User: How can a small helical binder cover a surface where greasy side chains lie among polar groups and exposed backbone? The target is a MaoC-like domain-containing protein from Mycobacteriales.

Target sequence: MSDSAPLRGGEQPKIDDRLPVLERTPTRLTLFLFGVAYWTSHKIHYDVEAARAEGFDDVLVTANLLSAYNVELLSHWTGNPQCVLELAERNISPAIAGEMLTITGRVVDLEPAGDRTTARCSLLISHRDGSTVLEGSALVALP

Starting binder, 65 residues: MTVKELNEKDKKEIREAIKSFKELKKALKQLIKKSKGSKANITYQAQYIAVDMGIKNGKKLIKAL

Structure prediction before any mutation:
């Protein structure tokens, strides 16, 4: 597997290109701070004992943080977070605080859109063992 | 590791999370525009509010540390 560099102006990617990989390890502090109490009534995102009562070793990573990681991947690749024209995400298995996550993407298709090109990208957030946390799809305006 | 060093580690984590949320916020502005009239629009707006609140809370915590 090879890493790709961020795009330069005027540069065109190819189908099957891989986006630069991100690794992220969200912590209890991050999850508590970013508002599980404001976004959800589920204690499993901010209360370790509640998460353990549900069978998890620690609090669960919220969908908003996973979305932020996907956008971060796309923004690093294109240089512009406003490049995202469509974003669809499906949560497959939960991730917990302290777990190292790998965020990856691959160019699936390229389509002309007027005088610009858009890329369809598949996105994947994985556990350390390679199993899937989240599958995503994005339509991205190329610079 | 001292208490001061622990506080600085926490501040660094908060700053990194704020950066990530600022990027999502920018993407959500575009997604909200592009999704007018669809069910996804409501979801993006809810995400925008949550992310904006998270950024504000993160900044407050940094000041307290």
């Amino acid at each position: 597997m090879s890493d790709s560099a961020p795009l330069r102006g005027g540069e065109q990617p190819k189908i099957d290109d891989r986006l630069p990989v991100l690794e992220r390890t969200p912590t209890r502090l991050t999850l508590f701070l970013f508002g599980v109490a404001y976004w959800t009534s589920h204690k499993i995102h901010y209360d370790v004992e509640a998460a353990r009562a549900e069978g998890f070793d620690d609090v669960l990573v919220t969908a908003n943080l996973l979305s932020a990681y996907n956008v971060e991947l796309l923004s690093h690749w294109t240089g512009n977070p406003q490049c995202v024209l469509e974003l669809a995400e499906r949560n497959i298995s939960p991730a917990i605080a302290g777990e190292m996550l790998t965020i990856t993407g691959r160019v699936v298709d390229l389509e002309p859109a007027g005088d610009r090109t858009t890329a369809r990208c598949s996105l994947l957030i994985s556990h350390r063992d390679g199993s899937t946390v989240l599958e995503g799809s994005a339509l991205v305006a190329l610079p | 590791m001292t208490v001061k060093e622990l506080n600085e580690k926490d501040k660094k984590e908060i700053r990194e999370a704020i950066k990530s949320f600022k990027e999502l916020k920018k993407a959500l502005k575009q997604l909200i525009k592009k999704s007018k009239g669809s069910k996804a629009n409501i979801t993006y707006q809810a995400q925008y509010i949550a992310v904006d609140m998270g950024i504000k809370n993160g900044k407050k915590l940094i000041k307290a540390l």

Advisor: It needs to bury nonpolar surface without leaving polar groups short of partners. The binder's first helix runs across target Leu29, Phe34, Ala68, Val71 and Val84, while Tyr44 on its second helix hydrogen-bonds to the backbone of target Leu87. All structures and binding outcomes here are computed, not measured. Each variant is built on and compared with the best design so far, the working design.

User: Does S20L bind better or worse than the starting design?

Advisor: Better, by prediction, so it becomes the working design. Ser20, on the first helix, hydrogen-bonds to target Glu72. Leucine gives up that bond but packs against target Phe34, Ala68, Tyr69 and Glu72. Covering this largely nonpolar patch seems worth more than the hydrogen bond.

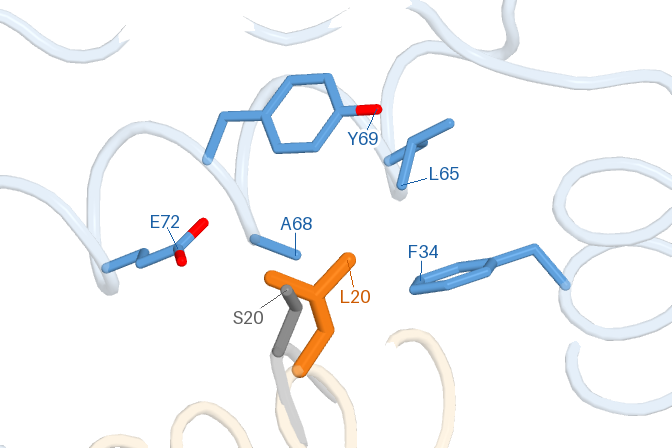
S20L near target Phe34, Ala68, Tyr69 and Glu72, with the old side chain gray, the new one orange and target residues blue. Each close-up shows one of several predicted models, with close polar atoms joined by dashes; only those that persist from model to model count as bonds in the text.

User: Is F21Y+V51L expected to keep, gain or lose binding?

Advisor: It is expected to lose a great deal, and has no reliable docked structure. Binder Phe21 lies against target Leu33, Phe34 and Ala37, while Val51 on the second helix grazes target Tyr38. A buried hydroxyl or a bulkier leucine could be responsible.

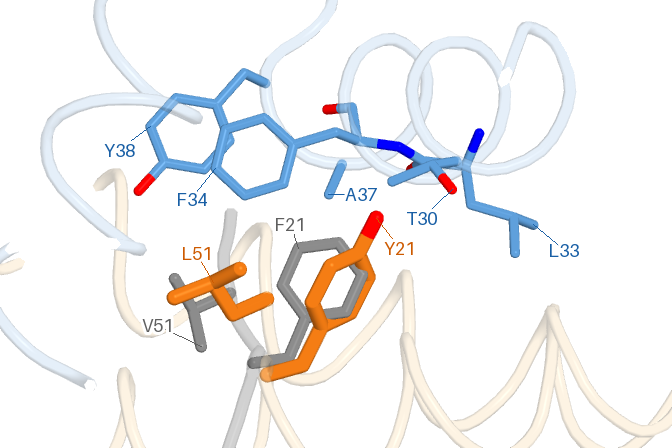
F21Y+V51L beside target Leu33, Phe34, Ala37 and Tyr38.

User: True or false: Q30N+M53Q binds less tightly than the working design.

Advisor: False; it is predicted to bind more tightly, and both substitutions carry forward. Gln30 hydrogen-bonds to the backbone of target Gln82, and the shorter asparagine also reaches the backbone of Val84. Binder Gln47 gains a bond to target Ser67. Residue 53 has no lasting target contact either way, which makes Asn30 the likelier contributor, though unproven.

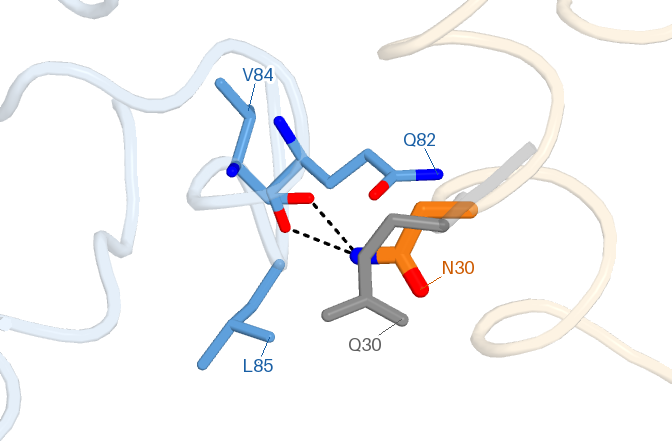
Q30N beside target Gln82, Val84 and Leu85.

User: Is E13Y+Q47Y beneficial, detrimental or neutral?

Advisor: Strongly detrimental in the prediction, which cannot place the binder with confidence. Binder Glu13 hydrogen-bonds to target Thr27 and Thr30, and Gln47 to target Asn64 and Ser67. Rigid rings may be unable to reproduce the bonds these flexible side chains make.

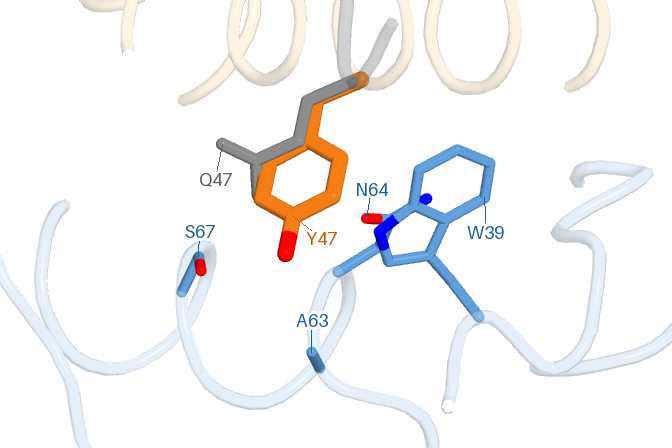
Q47Y beside target Trp39, Ala63, Asn64 and Ser67.

User: What does A27Y+G54A do to binding?

Advisor: It severely impairs predicted binding. Tyr27 keeps the alanine's contact with target Val71 and adds Val84, while residue 54 stays at the fringe near target Leu33. Binder Phe21, however, leaves target Asn64, Leu65 and Ala68, suggesting that the added bulk shifts the helix.

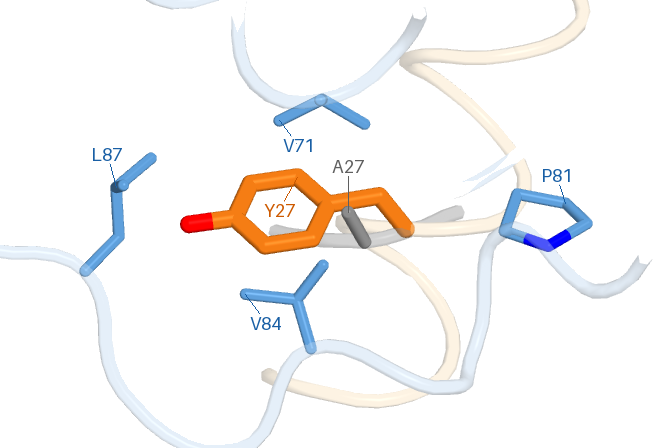
A27Y beside target Val71, Pro81, Val84 and Leu87.

User: Would L24V+A50M bind better or worse?

Advisor: Neither; the prediction is about the same, so the working design stays. Shortening Leu24 keeps target Ala68 and Val71 but loses Ser67. Ala50 only brushes target Asn64, whereas methionine packs against it, Ala37 and Tyr38. A loss and a gain may cancel.

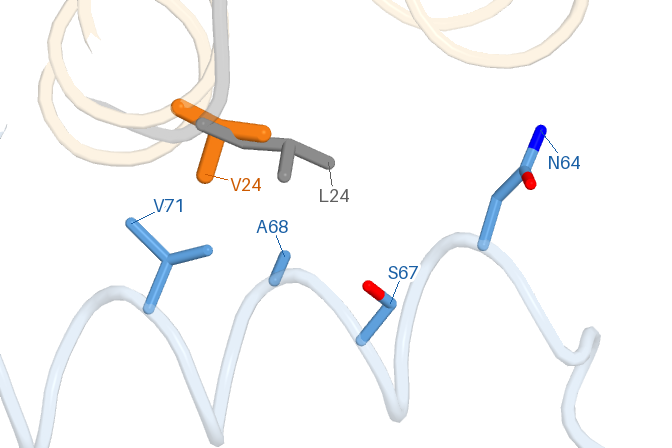
L24V beside target Asn64, Ser67, Ala68 and Val71.

User: Should A17W+L24A keep, gain or lose binding?

Advisor: A heavy loss is predicted, with no dependable binding pose. Binder Ala17 sits against target Thr30 and Phe34, where tryptophan may not fit. Alanine at 24 would also strip away much of the leucine's packing on target Ser67, Ala68 and Val71.

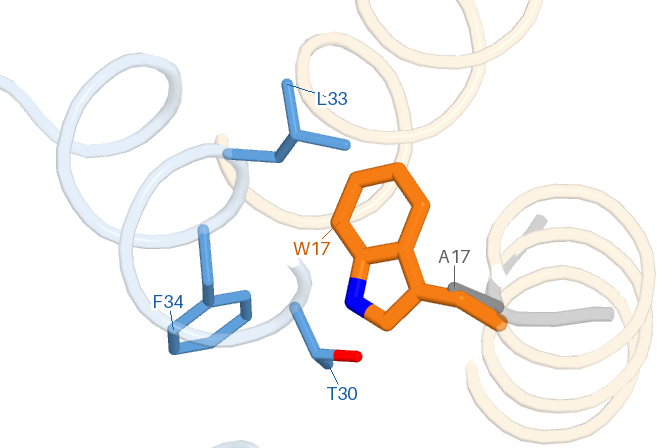
A17W beside target Thr30, Leu33 and Phe34.

User: True or false: A50F weakens binding.

Advisor: True, as modelled. The ring reaches target Ala37 and Tyr38, but elsewhere binder Ala17 loses target Thr30, Leu20 loses Ala68, and Phe21 loses Asn64. A rigid ring on the second helix apparently unsettles the first, so new contacts need not mean a net gain.

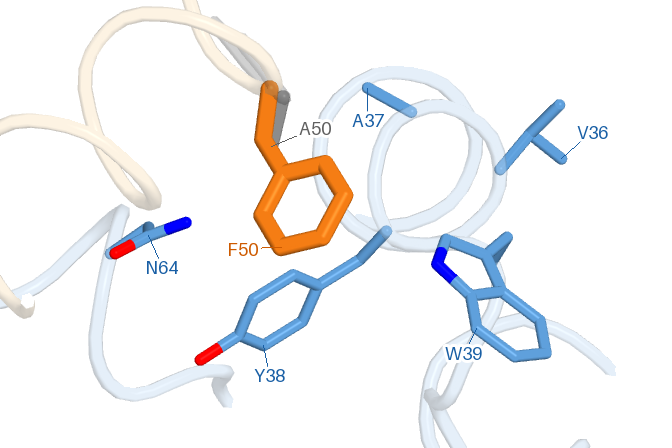
A50F beside target Ala37, Tyr38, Trp39 and Asn64.

User: Which label fits F21A+N30Y: beneficial, detrimental or neutral?

Advisor: Neutral by prediction, and it is not adopted. Ala21 keeps target Phe34 but loses Asn64, Leu65 and Ala68. Tyr30 trades the asparagine's backbone bonds for packing along target Gln82 through Leu85. Either the ring at 21 is dispensable or the tyrosine compensates.

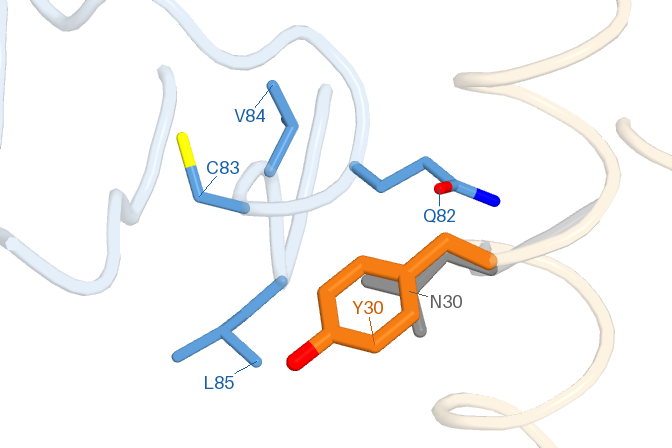
N30Y beside target Gln82, Cys83, Val84 and Leu85.

User: How does E23Q+Q47K affect binding?

Advisor: It enhances predicted binding and becomes the working design. Gln23 loses the glutamate's hydrogen bond to target Ser75 and only skims the surface. Lys47 preserves the bonds to target Asn64 and Ser67 and adds packing on Asn64. Both substitutions make the binder more positive, which may suit the nearby target Glu72 and Glu89.

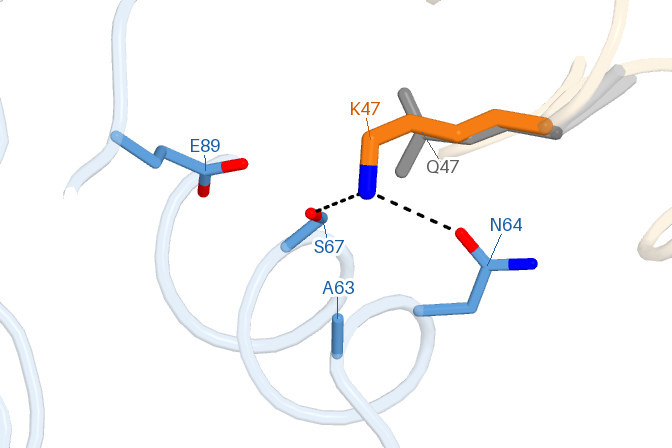
Q47K beside target Asn64, Ser67 and Glu89.

User: Is E13K+I55G a better or worse binder?

Advisor: Far worse in the model, with no trustworthy arrangement of the complex. Lysine cannot accept the hydrogen bonds that Glu13 can take from target Thr27 and Thr30. Glycine removes Ile55's packing on target Phe34 and may loosen the second helix.

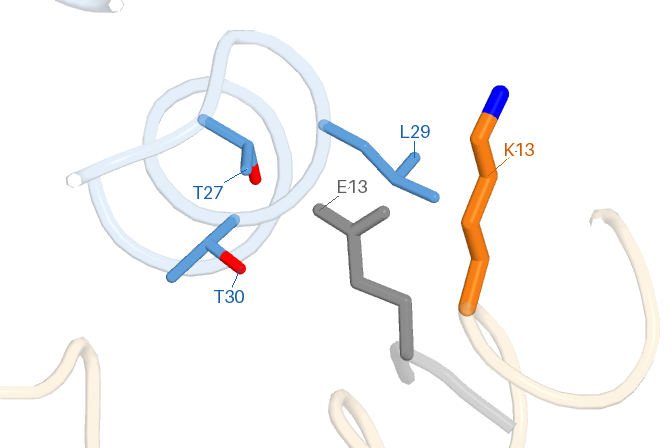
E13K, overlaid on the working design's pose, beside target Thr27, Leu29 and Thr30.

User: Is L20W+G58E likely to keep, gain or lose binding?

Advisor: It is predicted to lose much of it. Trp20 gives up target Ala68, reaches Arg24, Thr30 and Leu65, and hydrogen-bonds to Glu72. Yet binder Ile14 comes off target Leu29 and Leu33, as though the large ring pries the helix away. Glu58, like the glycine, hardly meets target Leu33, but brings a charge near that greasy residue.

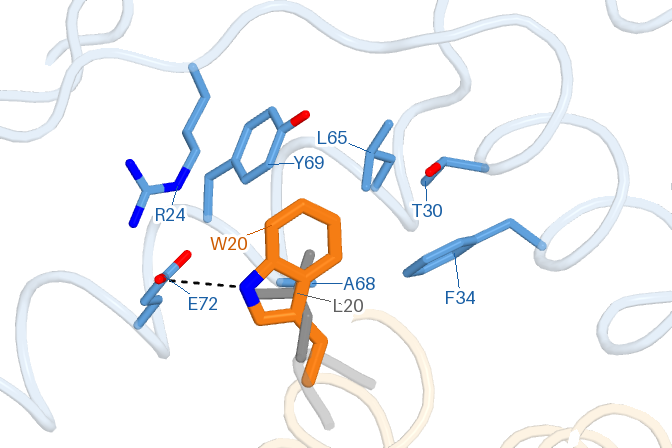
L20W beside target Arg24, Thr30, Leu65, Tyr69 and Glu72.

User: True or false: L6E+F21P binds less tightly.

Advisor: False; predicted binding is tighter, and this becomes the working design. Residue 6 makes no consistent target contact before or after. Pro21 retains only target Phe34, but binder Ala17 gains target Leu29, Leu20 gains Phe34, and Gln23 gains Val71, while Asp10 leaves Leu29 and Glu13 leaves Thr27. Proline usually disrupts helices; here it may let the helix settle differently, although Glu6 could also contribute.

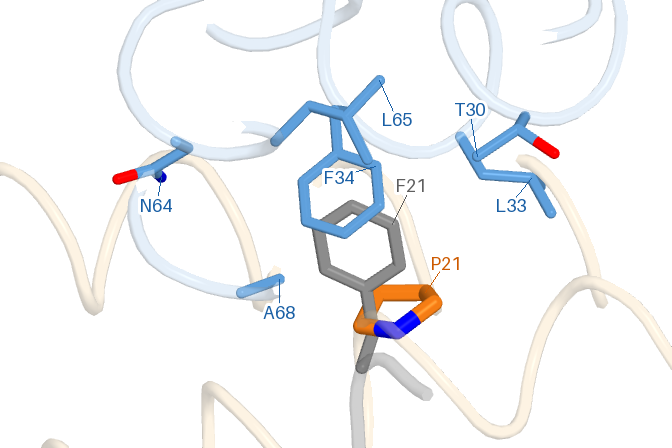
F21P beside target Phe34, Asn64, Leu65 and Ala68.

User: Would you call L31Q+K47Y beneficial, detrimental or neutral?

Advisor: Very detrimental by prediction, with the binder's placement left uncertain. Glutamine makes position 31 polar where leucine packs on target Val84, Leu85 and Glu86. In the working design, Lys47 now forms a salt bridge with target Glu89 besides bonding to Asn64 and Ser67, and tyrosine cannot supply that charge.

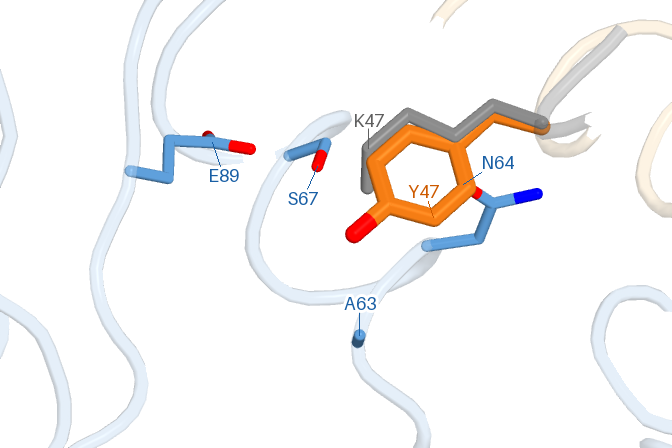
K47Y, overlaid on the working design's pose, beside target Asn64, Ser67 and Glu89.

User: What is the effect of I14M+P21V?

Advisor: It sharply impairs computed binding. Met14 keeps target Leu29 and adds Leu33, and Val21 touches Phe34 as proline does, so these contacts do not explain the drop. Elsewhere, binder Ala17 loses target Leu29, Leu24 loses Phe34, and Lys47 loses its backbone bond to Asn64. Small size alone may not be what suits position 21.

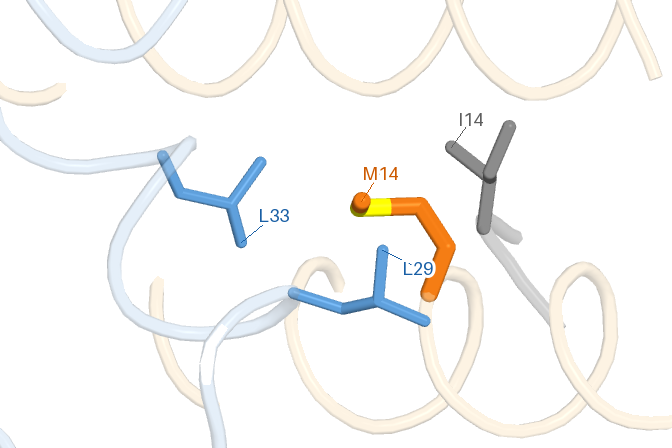
I14M beside target Leu29 and Leu33.

User: Does K47E+V51Q improve or worsen binding?

Advisor: Predicted binding drops steeply. Glu47 still bonds to target Asn64 but loses Ser67 and the salt bridge to Glu89, which it would be expected to repel. Gln51 keeps the valine's contact with target Phe34, but puts a polar amide against a nonpolar ring. Both plausibly cost something.

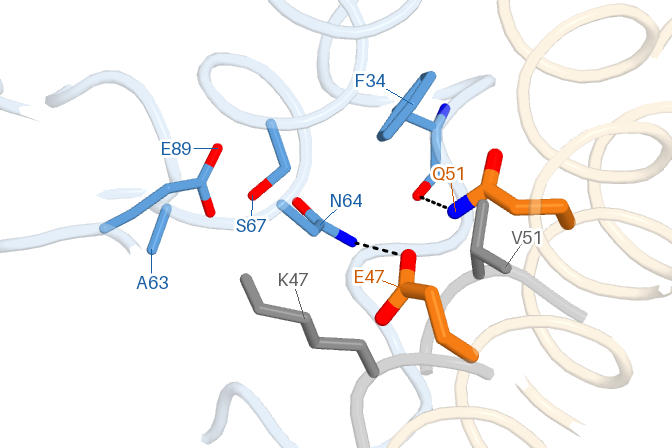
K47E+V51Q beside target Phe34, Asn64, Ser67 and Glu89.

User: Will L31W+N57L keep, gain or lose binding?

Advisor: The model predicts a large loss. Trp31 exchanges target Glu86 for Val71 and Leu87 and bonds to the backbone of Val84. Leu57 keeps the asparagine's contact with target Phe32 and adds Val36. Binder Leu24 does lose target Phe34, but the contacts offer little explanation for a drop this size.

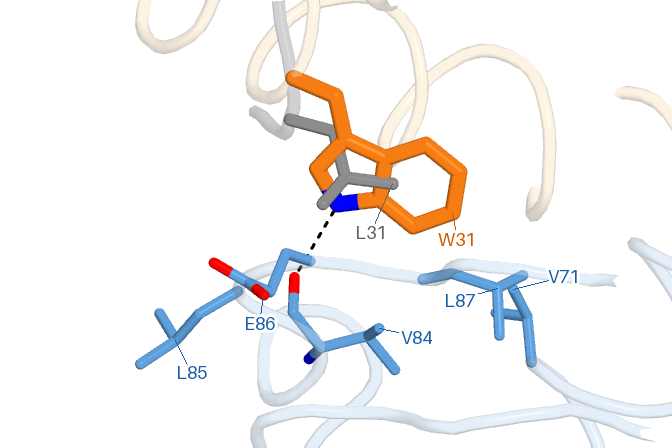
L31W beside target Val71, Val84, Leu85, Glu86 and Leu87.

User: True or false: E13Y+Y44L loosens binding.

Advisor: True, and greatly so in the prediction. Tyr13 touches target Leu29 as glutamate does, but binder Ile14 and Ala17 lose that contact. Leu44 has no hydroxyl to bond to the backbone of target Leu87 and makes no stable contact, and the Lys47 salt bridge also disappears. Tyr44 may help anchor the second helix, though its effect is not isolated.

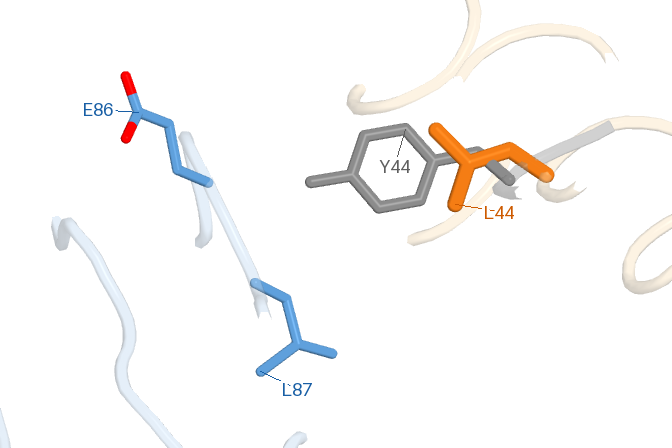
Y44L beside target Glu86 and Leu87.

User: How would you label L24V+N57K: beneficial, detrimental or neutral?

Advisor: Highly detrimental, as computed. Val24 keeps target Ala68 and picks up Val71, but loses Phe34, Asn64 and Ser67. Lys57 still meets target Phe32, while binder Lys47 loses its packing and backbone bond to Asn64. L24V is tolerated alongside A50M in the earlier design, so leucine may matter more once Phe21 is gone, or Lys57 may be at fault.

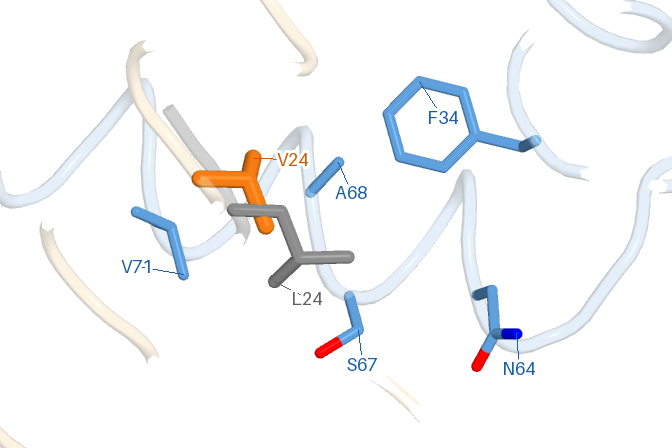
L24V beside target Phe34, Asn64, Ser67, Ala68 and Val71.

User: Which design is best overall, and what does this target want?

Advisor: The best carries L6E+S20L+F21P+E23Q+Q30N+Q47K+M53Q. It is predicted to bind far better than the start, with a confidently modelled interface.

Final sequence: MTVKEENEKDKKEIREAIKLPKQLKKALKNLIKKSKGSKANITYQAKYIAVDQGIKNGKKLIKAL

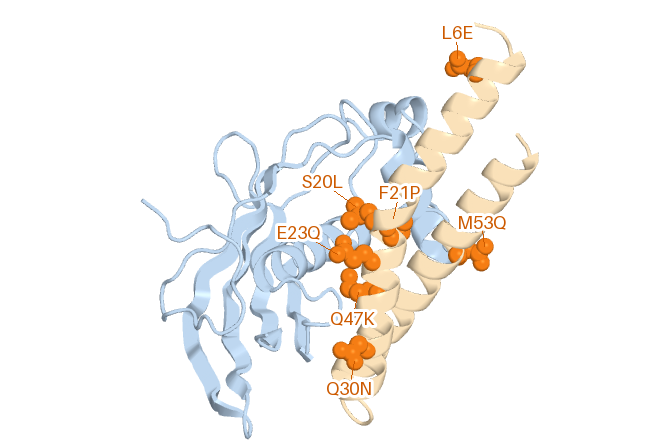
The final complex, with the target pale blue, the binder pale orange and side chains that differ from the start as orange spheres.

The predictions favor compact, nonpolar side chains along the binder's first helix. Ile14 and Ala17 cover target Leu29; Leu20, Pro21 and Leu24 gather around target Phe34; Ala27 meets target Val71; and Leu31 lies along target Val84 to Glu86. Asn30 is also retained, although its backbone bonds are not among the final contacts.

On the second helix, they favor Tyr44 bonding to the backbone of target Leu87, a long, positive Lys47 reaching target Asn64, Ser67 and Glu89, and nonpolar Val51 against target Phe34.

They disfavor variants with large rings at binder positions 13, 17, 20, 27, 31, 47 or 50, a negative charge at 47, or polar replacements at 31 and 51, even when contacts are added. Only Leu20's benefit and Phe50's cost come from single substitutions; the other preferences are inferred from pairs.